# A nanobody against a bacterial DUF2007 protein

## The starting design and its footprint

The starting design was a 122-residue nanobody (VHH) modelled against a bacterial DUF2007 domain-containing protein. Nothing was measured in the lab: all structures were computed, and each effect was called from the predicted interface.

Target: MRKGSRERWVLLYSAADAMEGNIVLNLLREAGVHAMPRPQGHIYVQWTSPVDILVPQEEMERAQQVLNEAKEAAEPKEGDNGHYGE

Starting nanobody: QVQLVESGGGLVQAGGSLRLSCAASGRIFESYYTGWFRQAPGKERDIVAAIDYSGDYIYYADSVKGRFTISRDNAKNTVYLQMNSLKPEDTAVYYCNAKRLFSGAGGGGESWGQGTQVTVSS

Numbering is sequential along each chain and follows no antibody scheme.

The nanobody sat across the target helix carrying M19, E20, I23 and N26. In CDR1, Y33 hydrogen-bonded to target D17 and packed against D17, M19 and E20, while binder E30 lay near the like charge of target D80. In CDR2, A50 touched target M19 and Y57 rested on I23 and N26. Framework residues F37 and I47 met target W47.

In CDR3, K99 formed a salt bridge with target D17, and L101 lay against I23. F102 packed on L67, A70, K71 and A74 of another target helix. Backbone hydrogen bonds linked binder residues 102 to 105 with target Y13, S14 and E20.

Mutations below are all in the binder. Each mutant was built on, and compared with, the best design up to that point, called the reference.

## CDR2 and CDR3 along the I23 helix

Predicted binding to the target after Y57H/R100T: unchanged, tentatively. The smaller, more polar H57 kept the tyrosine's contact with target N26, gave up I23 and hydrogen-bonded to target E30. In CDR3, R100 had only grazed target P76, and T100 made no lasting contact. Elsewhere, binder F29 reached target Y84 and binder A105 stopped packing on S14. Gains and losses may have cancelled, and the reference stayed.

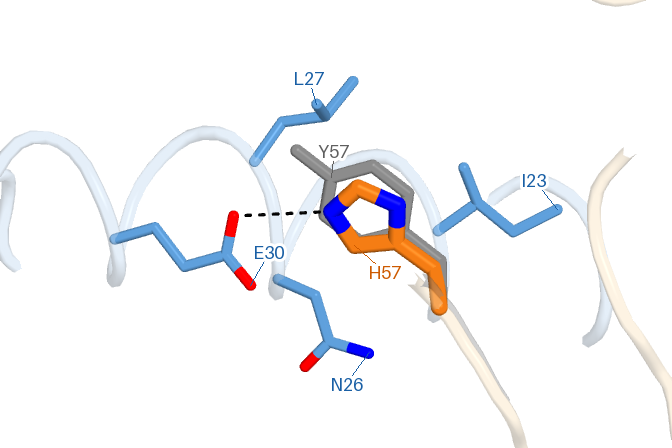
Y57H near target I23, N26, L27 and E30, with the old binder laid onto the new pose (old side chain gray, new one orange, target residues blue). In every panel, a dashed line is a polar contact in that particular model; some don't hold up in repeat predictions, and the text doesn't count them.

Computed binding verdict, D52E/K99D/S103T/G104M: greatly worsened. The mutant could not be placed with confidence, so only the old contacts offered clues. K99D put a negative charge where a positive one had paired with target D17, making repulsion a plausible cause. S103 and G104 had bonded through their backbones to target E20 and Y13, and bulkier residues could have disturbed that stretch. D52 had merely brushed M19 and I23. No single mutation could be blamed.

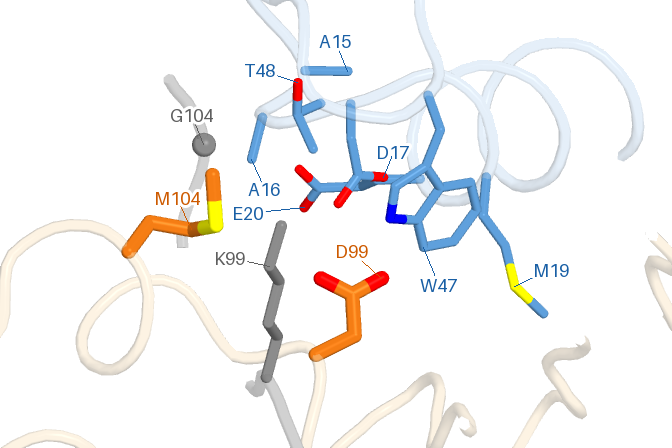
G104M and K99D laid onto the earlier pose, with target residues including D17, M19, E20 and W47.

Expected effect on affinity, D52T/L101S: detrimental. L101 had covered the hydrophobic side chain of target I23, which a small, polar serine would do poorly. D52 had been at the fringe of M19 and I23. Lost leucine packing was a reasonable explanation, but the mutant gave no reliable pose and neither mutation was tested alone.

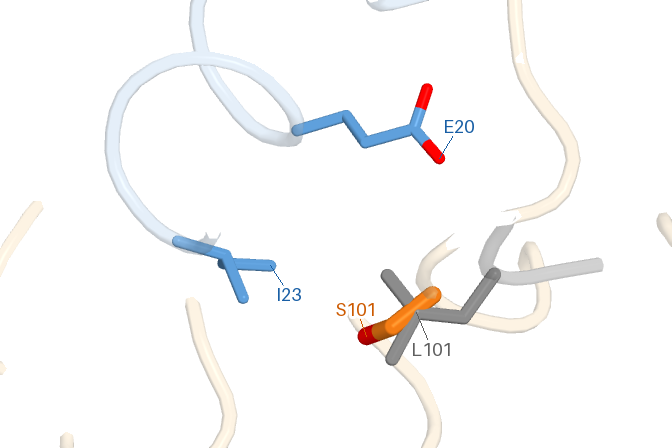
L101S beside target E20 and I23.

After Y57R/R100G, predicted binding was tentatively reduced, and no dependable pose emerged. Arginine replaced the ring on target I23 and N26 with a flexible, charged chain. Glycine removed little contact at position 100, but may have loosened CDR3. Both positions had tolerated histidine and threonine earlier, so the loss seemed to depend on the replacements chosen.

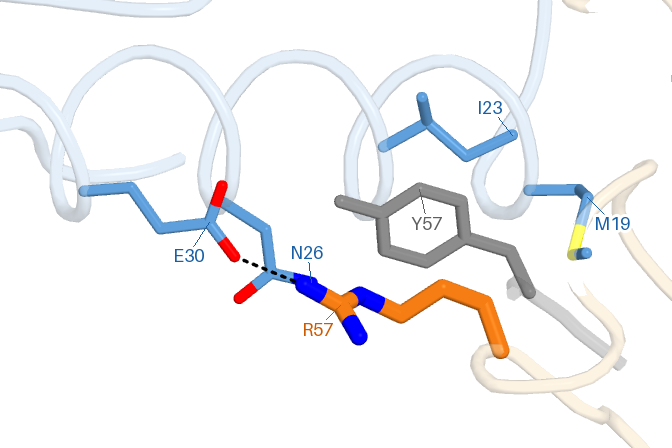
Y57R with target M19, I23, N26 and E30.

## CDR1 and CDR3 around target A74

The computed binding verdict for S31T was steady. S31, in CDR1, had scarcely reached target A74 and P76. With its extra methyl group, threonine packed on A74, while binder Y57 lost its contact with N26. The exchange brought no clear gain and was not kept.

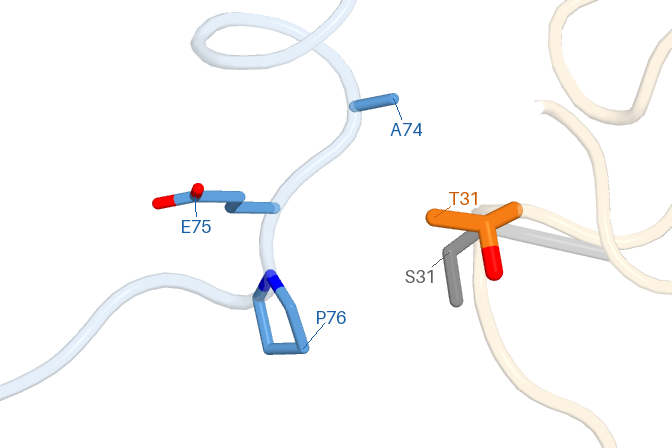
S31T next to target A74, E75 and P76.

Expected effect on affinity, Y57L/F102G: strongly detrimental. F102 had laid its ring against target L67, A70, K71 and A74, and glycine left no side chain to cover that largely nonpolar surface. It could also have loosened the backbone that bonded to Y13 and E20. Leucine meanwhile replaced the ring on I23 and N26. Losing F102 looked the likelier cause, though this was an inference from a double mutant with no trustworthy pose.

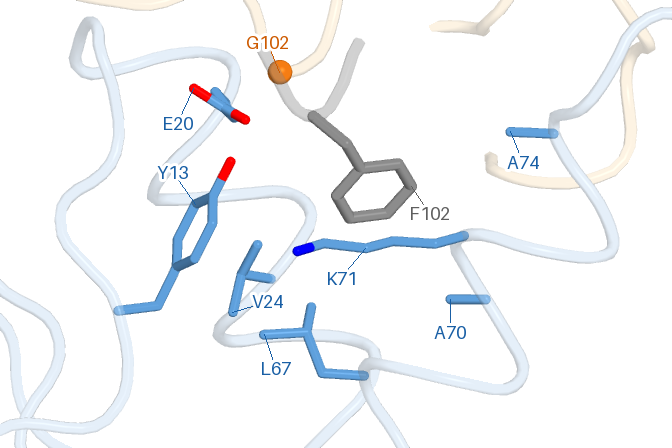
F102G among target Y13, E20, V24, L67, A70, K71 and A74.

Predicted binding to the target after G107P: improved, tentatively. Neither glycine nor proline made a stable target contact from this glycine-rich part of CDR3, but the loop's other contacts changed. F102 gained packing on target Y13 and V24, while G104 lost its hydrogen bond to Y13 and A105 lost its hydrogen bond and packing with S14. Proline restricts the backbone and may have favored a loop shape that seated F102 better. G107P was carried forward in the new reference.

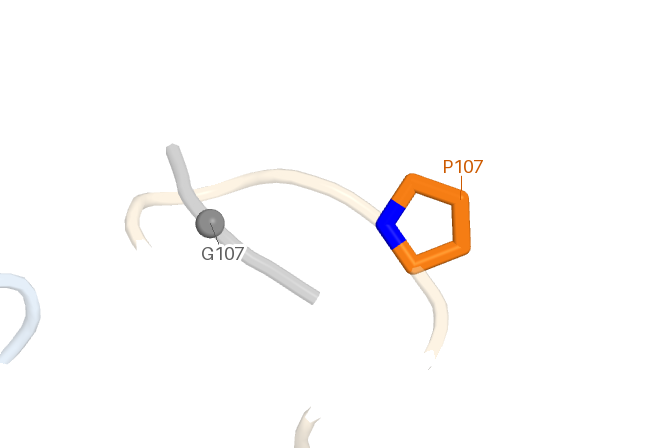
G107P, with the old binder laid onto the new pose and no target residue near enough to be drawn.

## Positions 31 and 52, beside A74 and I23

Computed binding verdict, D52N: steady. In the new reference D52 packed on target I23, and the similarly sized asparagine did the same. Binder Y59, which by then rested on target W47, lost that contact in the mutant. The negative charge at position 52 appeared dispensable, but removing it was no gain in itself, and the mutation was not kept.

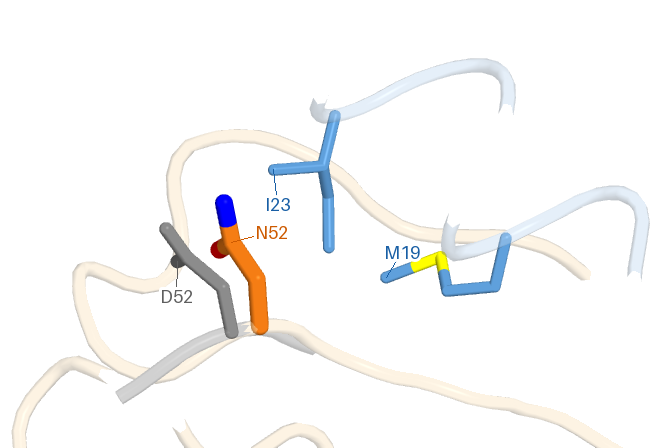
D52N beside target M19 and I23.

The expected effect of S31H/D52S on affinity was beneficial. In the reference, S31 packed on target A74 and hydrogen-bonded to its backbone. H31 bonded to the backbone of A73 instead and packed on both alanines, whose small side chains probably left room for a ring. S52 preserved the contact with I23. The visible gain was at position 31, but the two mutations were not separated, and both entered the reference.

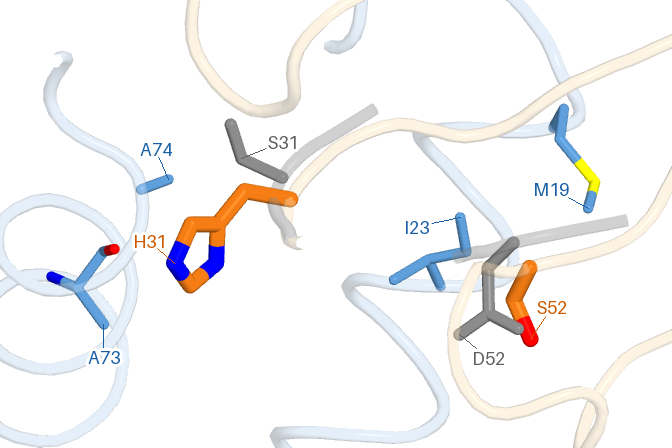
S31H and D52S with target M19, I23, A73 and A74.

## The aromatic side chains of the three loops

Predicted binding after Y57M/F102P: sharply reduced, tentatively, with no credible pose. Y57 had by this stage moved onto target M19 and N22, and methionine offered a flexible chain in place of its ring. F102 had packed on target Y13, V24, L67, A70, K71 and A74, with a backbone hydrogen bond to E20. Proline could hardly cover as much, and it lacks a backbone NH and could have bent the loop.

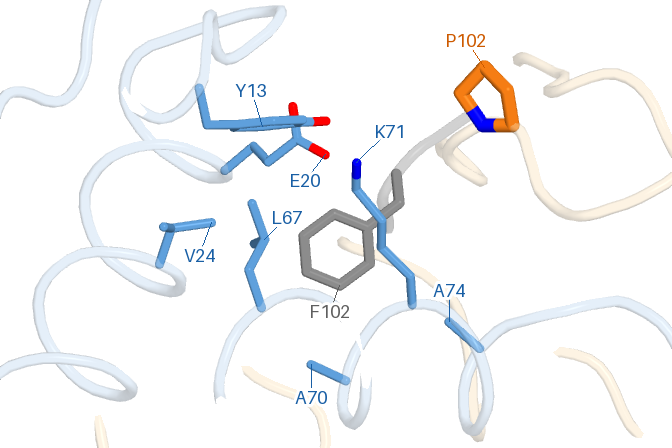
F102P laid onto the earlier pose, among target Y13, E20, V24, L67, A70, K71 and A74.

Computed binding verdict, Y33T/I51L/Y59R/F102Y: much worsened. Threonine was probably too short to reproduce the hydrogen bond from Y33 to target D17 and its packing from D17 to I23. Y59R removed a ring from target W47, and F102Y added a hydroxyl in largely nonpolar surroundings. I51 had only skimmed M19. With no convincing pose, the damage could not be apportioned.

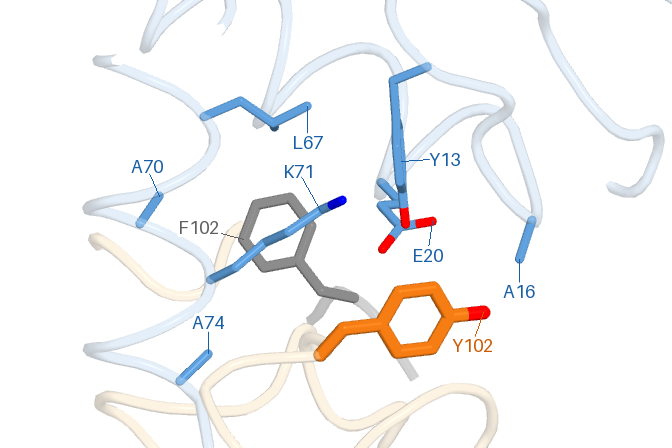
F102Y laid onto the earlier pose, with target residues including Y13, E20, L67, A70 and A74.

Expected effect on affinity, Y33N/F102N: strongly detrimental. Two broadly packed rings became small polar amides, and the complex could no longer be modelled with confidence. Asparagine can hydrogen-bond, but it probably could not replace the surface that Y33 offered to target M19 and I23, or that F102 offered to V24 and L67.

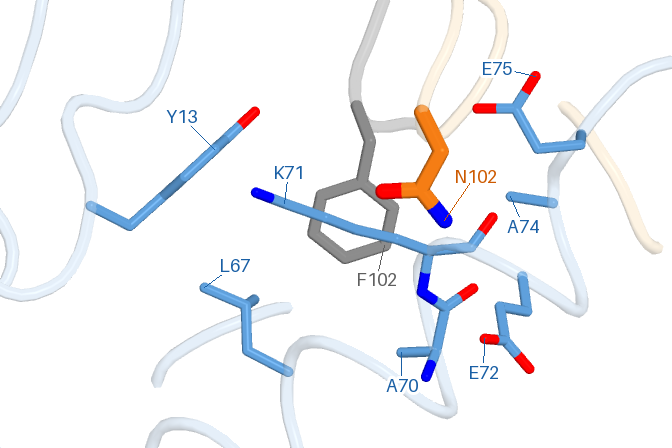
F102N laid onto the earlier pose, with target residues including Y13, L67, A70, K71 and A74.

After I51K/F102Y, predicted binding was tentatively much reduced, again without a reliable pose. Y33 and Y59 were intact this time, which raised the suspicion that the site around target V24 and L67 did not accept the extra hydroxyl. However, I51 had hardly touched M19, and this position usually points into the nanobody core, where lysine could disturb the fold. Either mutation might have been responsible.

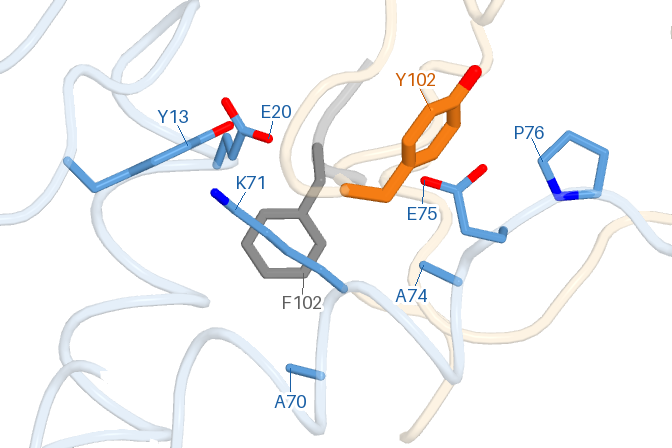
F102Y laid onto the earlier pose, with target residues including Y13, E20, A70, K71 and A74.

## Position 57 and the length of CDR3

Computed binding verdict, Y57F/S103A: steady. Without the hydroxyl, F57 kept target M19 and N22 and also packed on I23 and N26. S103 had only just touched target E20, and A103 made no consistent contact. Binder I47 gained target T48, and the salt bridge between K99 and target D17, missing from the reference, reappeared. These added contacts brought no clear benefit, and the reference stayed.

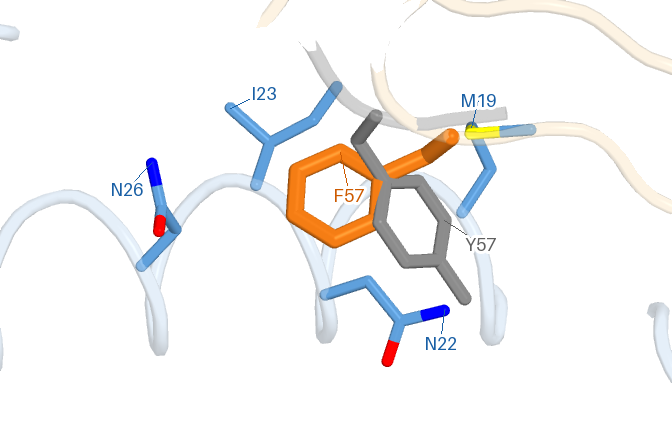
Y57F against target M19, N22, I23 and N26.

Expected effect on affinity, F29S/Y57F/S103A/A105N: beneficial. F57 again extended from target M19 and N22 to I23 and N26, A103 lost the faint E20 contact, and the K99 salt bridge returned. Since Y57F/S103A had been neutral, the difference pointed to F29S in CDR1, A105N in CDR3, or their combination with that pair. Neither position had a persistent target contact before or after, so the contacts did not explain the gain. All four mutations were carried forward.

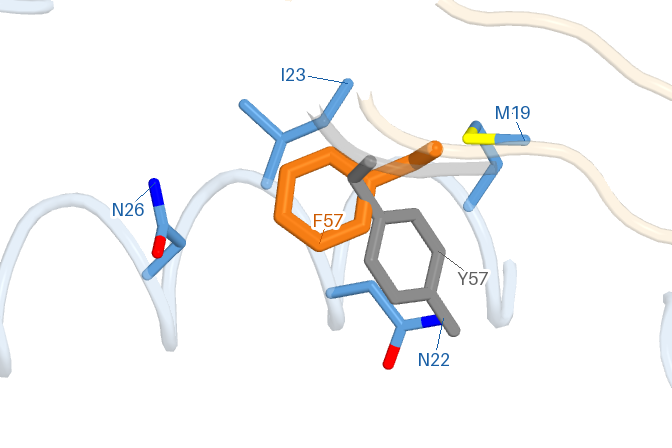
Y57F in the four-mutation design, with target M19, N22, I23 and N26.

Predicted binding to the target after K99P: greatly reduced, tentatively. The salt bridge to target D17 vanished, P99 made no stable contact, and the nanobody shifted on the target. This single mutation agreed with the earlier mutant containing K99D in suggesting that lysine suited the position. Proline may also have distorted the base of CDR3, so lost charge need not have been the whole cause.

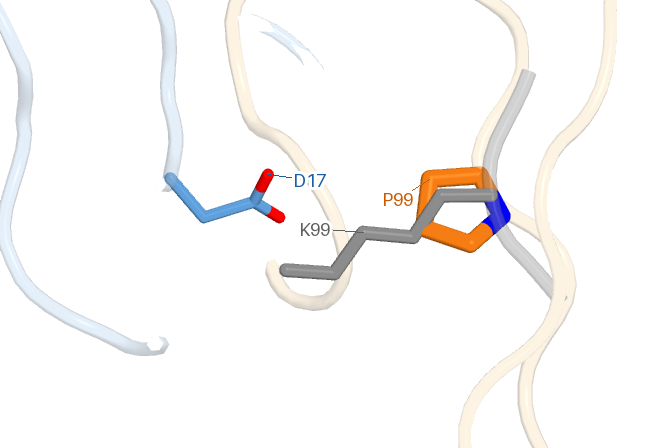
K99P with target D17.

Computed binding verdict, Y33A/F57L/L101I/P107L: greatly worsened, with no confident placement. Alanine removed the side chain that had bonded to target D17 and covered M19, E20 and I23. F57L took another ring off the same helix, L101I changed the branching against E20 and I23, and P107L lifted the backbone restraint at a position with no stable contact. Any of these could have contributed, and the reference stayed.

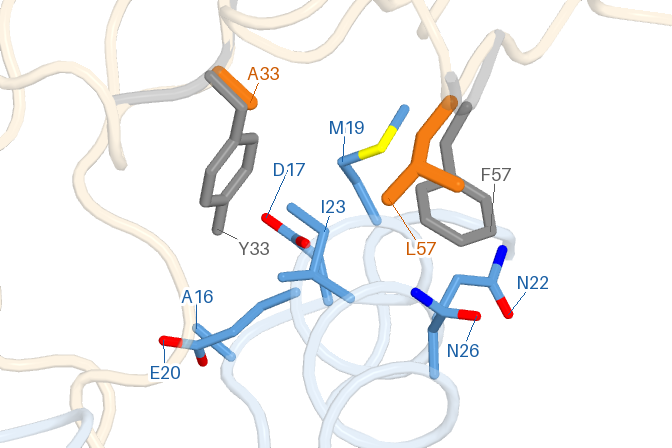
F57L and Y33A laid onto the earlier pose, with target residues including D17, M19, E20, N22, I23 and N26.

## The interface as a whole

The best design carried F29S/S31H/D52S/Y57F/S103A/A105N/G107P. It was predicted to bind far better than the start, although confidence in its modelled interface was only moderate.

Best design: QVQLVESGGGLVQAGGSLRLSCAASGRISEHYYTGWFRQAPGKERDIVAAISYSGDFIYYADSVKGRFTISRDNAKNTVYLQMNSLKPEDTAVYYCNAKRLFAGNGPGGESWGQGTQVTVSS

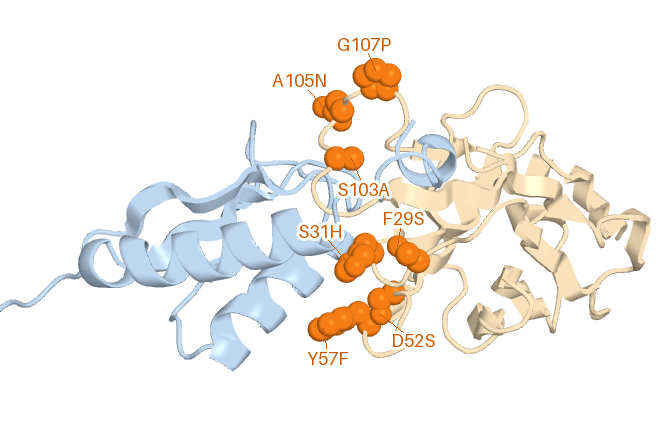
The whole complex, with the target pale blue, the binder pale orange and the side chains that differ from the start as orange spheres.

## What this target wants from a binder

The predictions favored broad packing on the target helix from M19 to N26, supplied by binder Y33, L101 and an aromatic ring at 57, with a small residue such as serine at 52. They favored phenylalanine at 102, against target Y13, V24, L67, A70, K71 and A74. At target D17, they favored a hydrogen bond from Y33 and a positive partner in K99. Around the edges, H31 suited target A73 and A74, binder I47 and Y59 covered target W47, and R100 rested on P76. Proline at 107 helped without a stable contact of its own.

The predictions argued against proline or a negative charge at 99, shrinking Y33 or L101, and replacing F102, even with tyrosine. Apart from K99P, those warnings rested on mutants with several changes, so they were less certain for any one position.